# Building a nanobody paratope around W75 of a mite phosphomevalonate kinase

W75 is the residue to look at first. It is a large aromatic side chain on a helix of the target, with charged neighbours on every side: D71, K74, K78 and E79. Nearby helices add greasy surface (L50, F68, Y88, F89, L92) and more positive charge (K46, R83). A binder here has to satisfy both characters.

The target is phosphomevalonate kinase from Tetranychidae, the spider mites, and the chain shown may be only one domain. The enzyme belongs to the mevalonate pathway, which makes isoprenoid precursors.

Target sequence: MSGKPVLVVILSGKRKSGKDFVAELIEKRYRNGLAVIHISKPIKQKYAELHGAAFDELMKASEYKEQFRLDMVKWSEKEKLDRNDQAYFLKLAIELEKAQERKVWLVADARRPADIGYFDSPQFDSVEIIKVRIQATDETRKSRGWMFTKNIDDATTECGLDNFTDWTHVIDNNGTCDELVERLNVIFDKIDQALT

The binder is a nanobody, numbered sequentially along the chain shown rather than by an antibody scheme. Its three CDR loops do most of the work.

Starting nanobody: QVQLQESGGGLVQAGGSLRLSCAASGITFSNAVLAWYRQTPGKQRERIAIIFIFGSTVYVDSVKGRFTISRDDAKNTMYLQMNSLIPEDTAVYYCNLGRLPLSDVEKFWGRGTQVTVSS

Everything below is computed: complexes were modelled, and binding was judged from those models, not measured at the bench. The model could not place the starting nanobody reliably, so its early contacts are unknown. "The parent" always means the best design so far.

## G55N, V58W and L100I

This mutant carried two substitutions in CDR2, G55N and V58W, and one in CDR3, L100I. It was expected to be a weaker binder than the starting parent, which stayed in place. Neither version was placed reliably, so no contacts explain the drop, and the three changes cannot be separated.

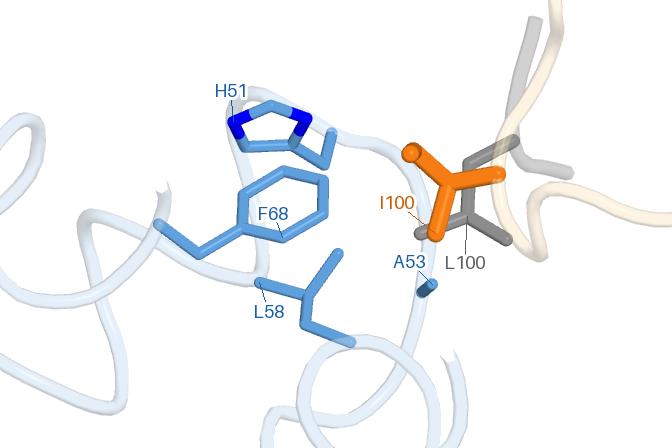
L100I in close-up, with the old side chain gray, the new one orange and target residues H51, A53, L58 and F68 blue; the old binder is laid onto the new pose. Each close-up shows one of several predicted models, with close polar atoms joined by dashes; the text goes by what most predictions agree on, which may be fewer bonds.

## L102G

Here a single CDR3 leucine became glycine, which removed the whole side chain. The substitution was predicted to weaken binding, and the parent was kept. With no dependable pose before or after, the model offers no contact-based reason.

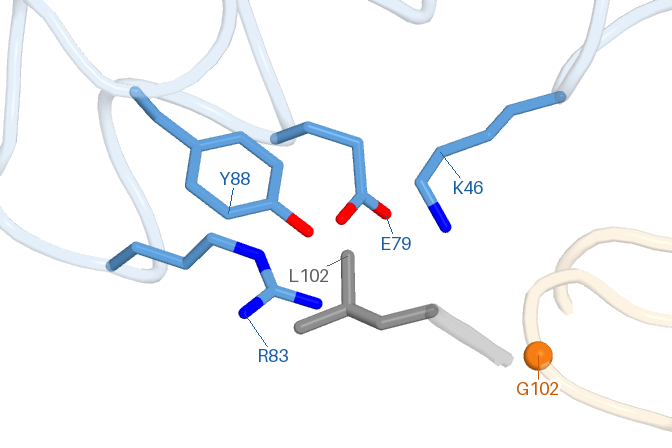
L102G in close-up, with target residues K46, E79, R83 and Y88.

## D104S

This CDR3 substitution swapped a negatively charged side chain for a small, neutral, polar one. Predicted affinity fell, and the parent did not change. Neither pose was trustworthy, so what D104 was doing remains open.

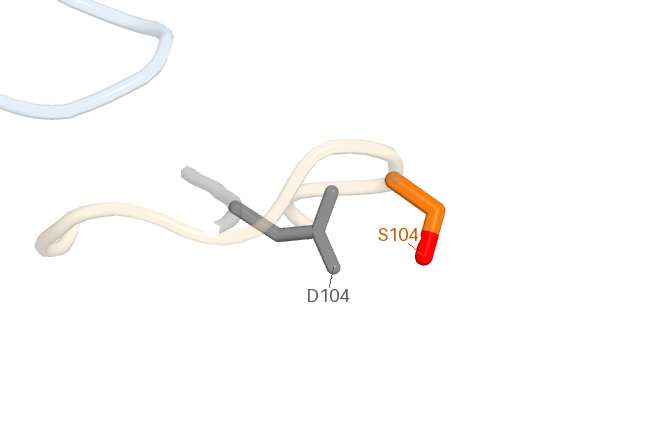
D104S in close-up, the old binder laid onto the new pose, with no target residue close enough to be drawn.

## F52L, V58F and P101L

Two substitutions fell in CDR2, F52L and V58F, and one in CDR3, P101L. The mutant was predicted to strengthen binding by a large margin and became the new parent. It also gave the first reliable pose. L52 lay against the target's H51, F68 and D71, F58 sat on Y64 and F68, and the backbone of L101 hydrogen-bonded to R83. Greasy side chains probably suit the aromatic surface around F68, but the gain belongs to the trio, not to any one member.

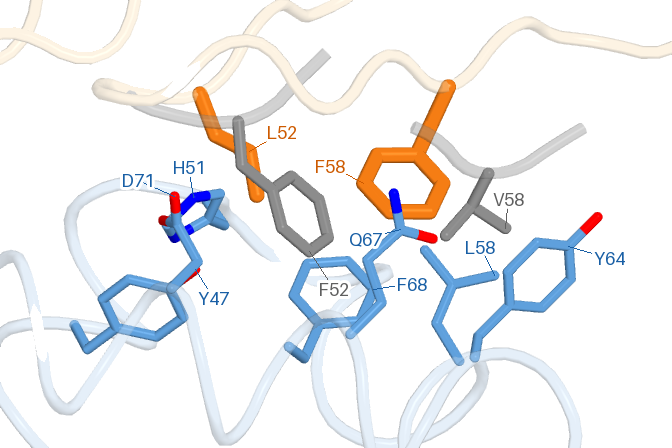
F52L and V58F in close-up, with target residues including H51, Y64, F68 and D71.

## F54P

F54, in CDR2, was replaced by proline. The effect was predicted to be strongly deleterious, so the parent stood. In the parent, the F54 ring rested on the target's K74 and K78; in the mutant, the reliable pose was gone. Proline has no aromatic ring, and losing that broad surface over the lysine side chains is a likely reason.

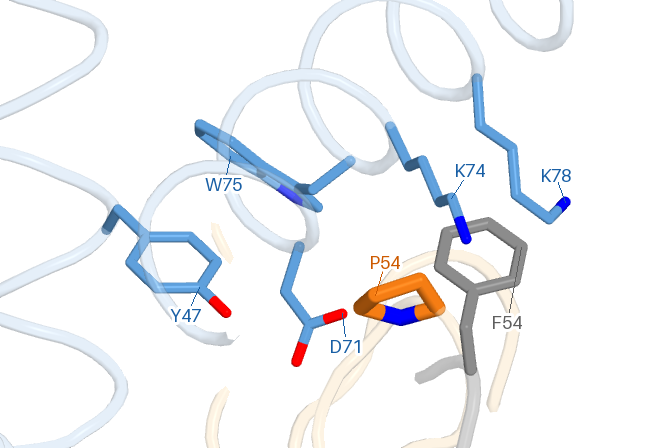
F54P in close-up, with target residues Y47, D71, K74, W75 and K78.

## S103N

This CDR3 substitution exchanged one neutral polar residue for a longer one. It was predicted to be beneficial, and N103 was carried forward. The backbone hydrogen bond from position 103 to K46 was kept, while N103 added a hydrogen bond to Y88 and contact with L92. Elsewhere, the binder's N31 now touched W75 and hydrogen-bonded to E79, although L101 lost its backbone bond to R83. The longer side chain's extra reach probably helped.

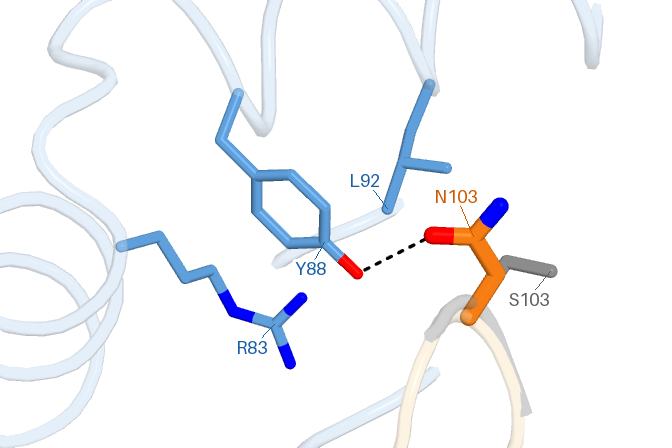
S103N in close-up, with target residues R83, Y88 and L92.

## L52W, G55R and L102G

This mutant combined L52W and G55R in CDR2 with L102G in CDR3. It was expected to be a much weaker binder, and the parent was retained. Before the change, L52 lay against H51, F68 and D71, G55 made only slight contact with D71, and the backbone of L102 hydrogen-bonded to R83 and Y88. None of this survived in a reliable pose. The added bulk in CDR2 may have been hard to fit, but the test does not show which substitution did the damage.

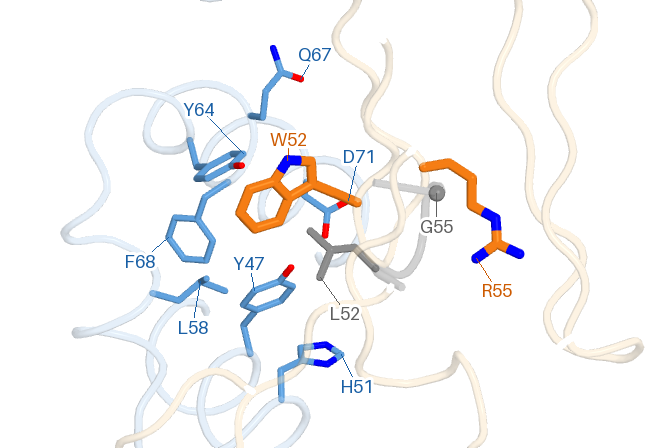
L52W and G55R in close-up, with target residues including H51, Y64, F68 and D71.

## K107H

Near the end of CDR3, lysine 107 became histidine. Predicted affinity rose, and H107 joined the parent. The lysine side chain had hydrogen-bonded to the backbone of E49 and L50 while also resting on L50. Histidine kept the bond to E49 and the contact with L50 but gave up the bond to L50's backbone. Meanwhile, the backbone of L101 regained its bond to R83. A shorter, less strongly charged side chain may simply be more comfortable beside a leucine.

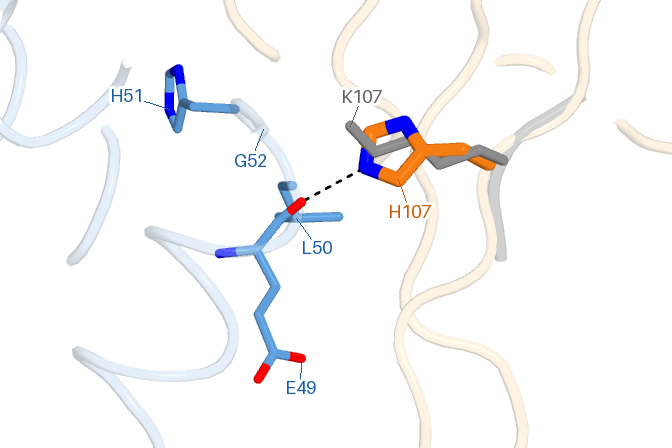
K107H in close-up, with target residues E49, L50, H51 and G52.

## L52N, I53R and S56Y

All three substitutions were in CDR2: L52N, I53R and S56Y. Together they were predicted to be severely deleterious, leaving the parent unchanged. The parent's L52 covered H51, F68 and D71, I53 lay on W75 and made a backbone hydrogen bond to D71, and S56 lightly touched Q67. The mutant had no dependable pose. Replacing two greasy residues with a polar and a charged one probably suited this aromatic surface poorly, though the three effects cannot be untangled.

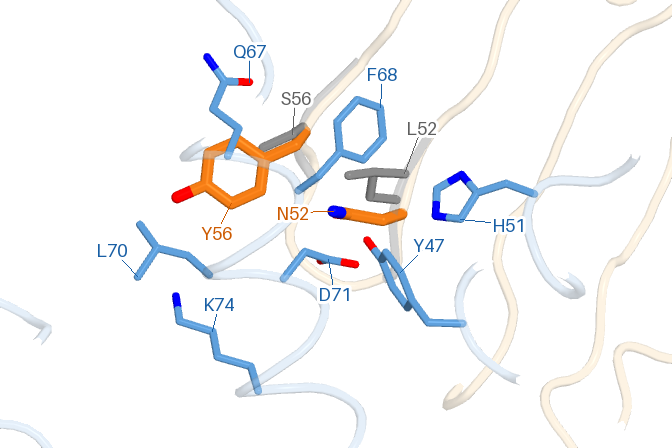
L52N and S56Y in close-up, the variant laid onto the earlier design's pose, with target residues including H51, Q67, F68 and D71.

## N103D

This CDR3 substitution kept nearly the same size and shape but swapped a neutral amide for a negatively charged acid. It was predicted to weaken binding sharply, so N103 stayed. D103 still hydrogen-bonded to Y88, and its backbone still bonded to K46. What disappeared was the contact with L92, along with L100's contact with F89. The likely culprit is the new charge, which is poorly suited to a greasy neighbour such as L92.

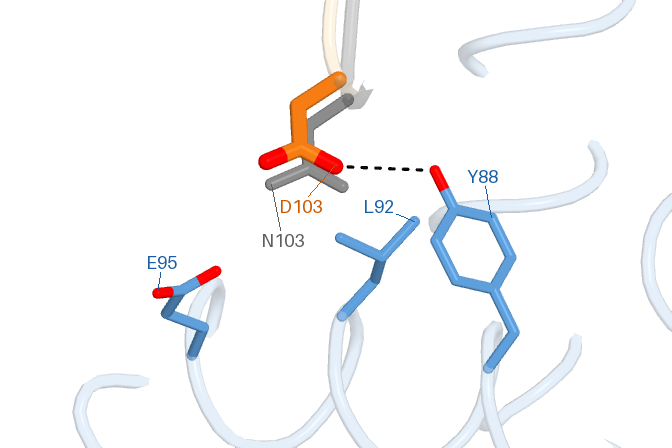
N103D in close-up, with target residues Y88, L92 and E95.

## R99Y, L102W and H107R

Three CDR3 substitutions were made at once: R99Y, L102W and H107R. The result was expected to be a far weaker binder, and the parent was kept. Position 99 made only slight contact with L50 in either version, and the backbone of residue 102 kept its bonds to R83 and Y88. R107 bonded to the backbone of both E49 and L50 but no longer rested on L50. L100 also lost F89, and L101 lost R83. The lost greasy contacts may matter more than the extra hydrogen bond, but blame cannot be assigned to one substitution.

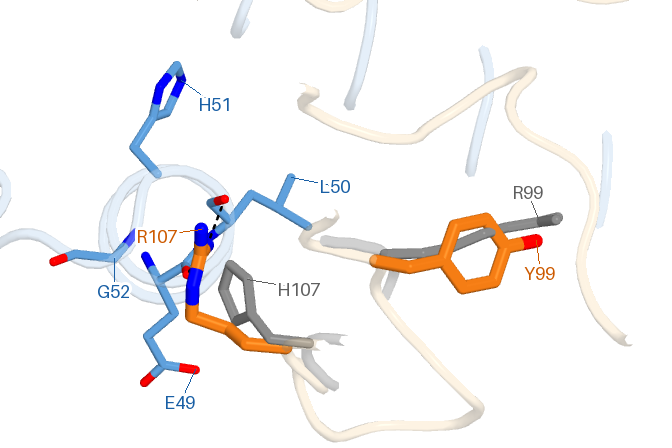
H107R and R99Y in close-up, with target residues E49, L50, H51 and G52.

## L101D

A greasy CDR3 leucine was replaced by negatively charged aspartate, close to the target's positively charged R83. The substitution was predicted to be deleterious, and L101 remained. On paper the opposite charges look attractive, yet the only contact listed was the same backbone hydrogen bond to R83 that leucine already made. The contacts do not explain the loss.

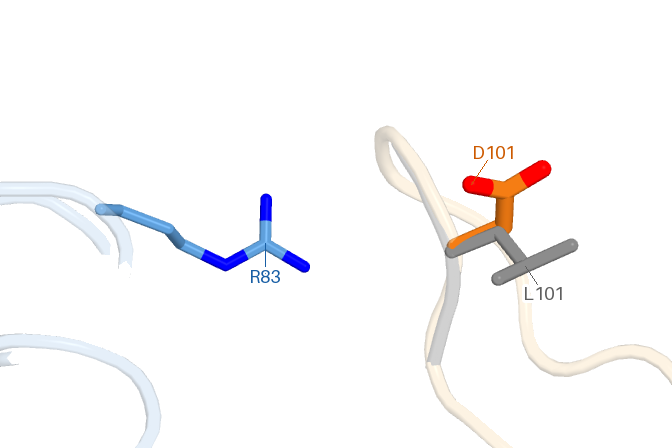
L101D in close-up, with target residue R83.

## L102F

Next door in CDR3, leucine 102 became the larger, aromatic phenylalanine. The change was predicted to be neutral, so the parent was not replaced. The backbone of residue 102 kept its hydrogen bonds to R83 and Y88, while L101 lost its own to R83. Since position 102 met the target through its backbone in both versions, the identity of the side chain probably mattered little here.

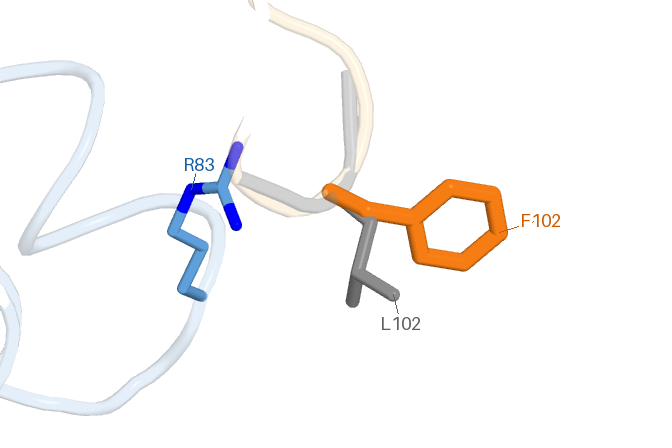
L102F in close-up, with target residue R83.

## L102G, in the current parent

The leucine-to-glycine substitution was tried again, this time alone in a parent with a reliable pose. It was predicted to strengthen binding, and G102 was carried forward. Glycine kept both backbone bonds, to R83 and Y88, and L101 again lost its bond to R83. The leucine side chain had no listed contact to lose, which may be why removing it was tolerated. The contacts do not show why it was an improvement.

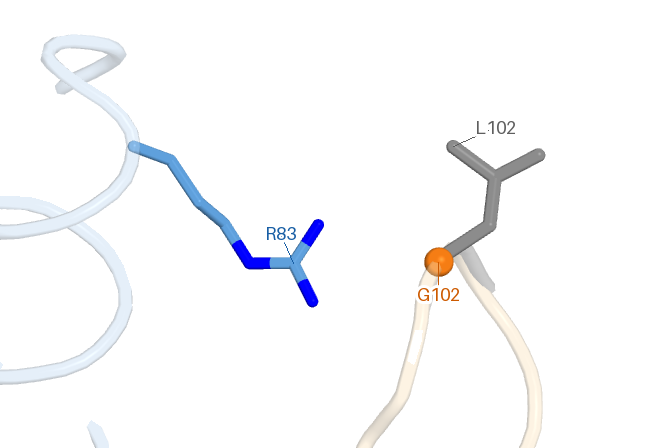
L102G in close-up, with target residue R83.

## V105R

Valine 105, in CDR3, was exchanged for long, positively charged arginine. Binding was predicted to weaken dramatically, and the parent kept its valine. V105 had nestled against K46, E49 and L50; the mutant had no trustworthy pose. A large charged group is probably a poor substitute for a small greasy one beside L50.

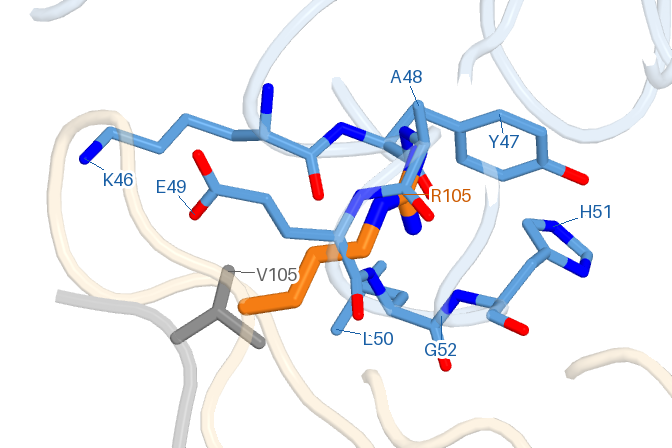
V105R in close-up, the variant laid onto the earlier design's pose, with target residues including K46, E49 and L50.

## V105K

The same valine was now replaced by lysine, also positively charged but with a different head group. This mutant too was expected to bind far more weakly, and V105 stayed. The contacts with K46, E49 and L50 were again lost along with the reliable pose. As with arginine, a charged side chain seems unsuited to the spot.

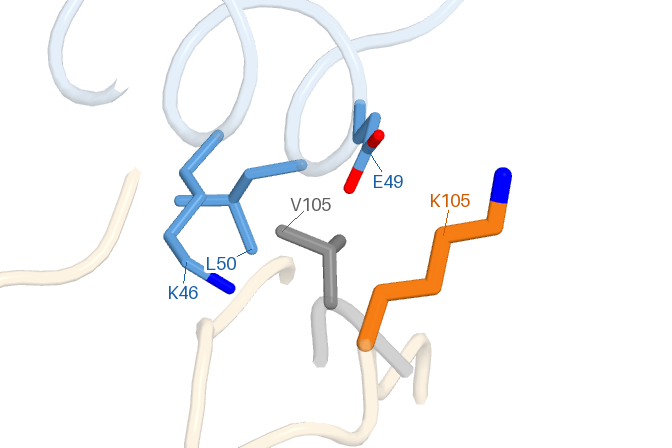
V105K in close-up, with target residues K46, E49 and L50.

## V105N

Asparagine at position 105 tested a polar side chain without charge. Predicted affinity fell steeply, and the parent was unchanged. N105 actually gained hydrogen bonds, to E49 and to the backbone of K46, and still touched E49 and L50. N31 also gained a bond to the backbone of W75. Against that, L52 lost H51, and L100 lost K46 and F89. Polarity itself, not just charge, is probably unwelcome at this position.

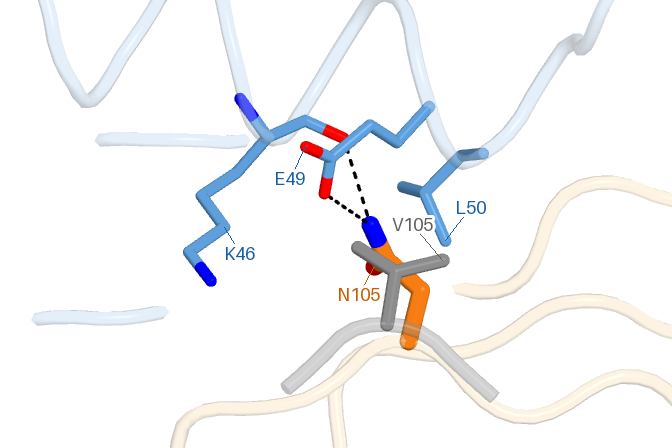
V105N in close-up, with target residues K46, E49 and L50.

## L100R

Leucine 100, in CDR3, became arginine. The substitution was predicted to be highly deleterious, and the parent kept L100. That leucine sat among K46, W75, E79, Y88 and F89, and no reliable pose remained without it. Putting a positive charge in place of a greasy side chain amid these aromatics is the likely problem.

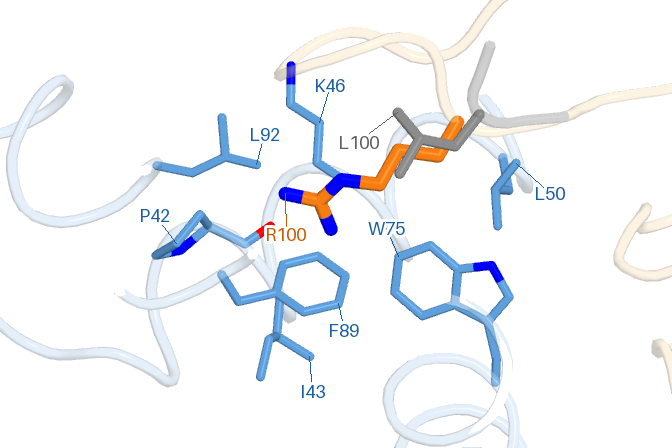
L100R in close-up, the variant laid onto the earlier design's pose, with target residues including K46, L50, W75 and F89.

## The final design

The best design was therefore the parent carrying F52L, V58F, P101L, S103N, K107H and L102G. It is predicted to bind far better than the starting nanobody, with a confidently modelled interface.

Final nanobody: QVQLQESGGGLVQAGGSLRLSCAASGITFSNAVLAWYRQTPGKQRERIAIILIFGSTFYVDSVKGRFTISRDDAKNTMYLQMNSLIPEDTAVYYCNLGRLLGNDVEHFWGRGTQVTVSS

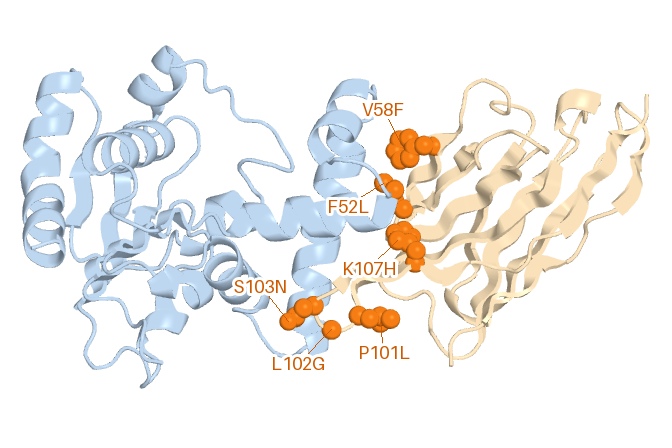
The whole final complex, with the target pale blue, the binder pale orange and the side chains that differ from the start shown as orange spheres.

## What this target wants from a binder

The predictions favor a greasy core with selective polar contacts around it. In CDR3, L100 covers W75, Y88 and F89, and V105 sits by L50. Keep both hydrophobic: arginine was predicted to be very costly at 100, as were arginine, lysine and asparagine at 105. In CDR2, keep the aromatic ring of F54 over K74, W75 and K78, and avoid proline there.

L52, I53 and F58 also cover greasy or aromatic target surface. The models favor keeping them, but with less certainty, because their substitutions were only tested in groups.

Position 103 wants a neutral polar side chain long enough to reach Y88 and L92. Asparagine was predicted to beat serine, and aspartate's charge to be harmful. At 107, histidine was favored over lysine; arginine looked poor, but only in company. Position 102 works through its backbone, and glycine was favored once the pose was reliable, though not in the starting design. Leucine was preferred to aspartate at 101, for reasons the contacts leave unclear.

Finally, do not count hydrogen bonds alone. N105 gained some and was still predicted to bind much more weakly. On this surface, the models reward polar groups at the rim only when the greasy contacts around W75 and L50 stay intact.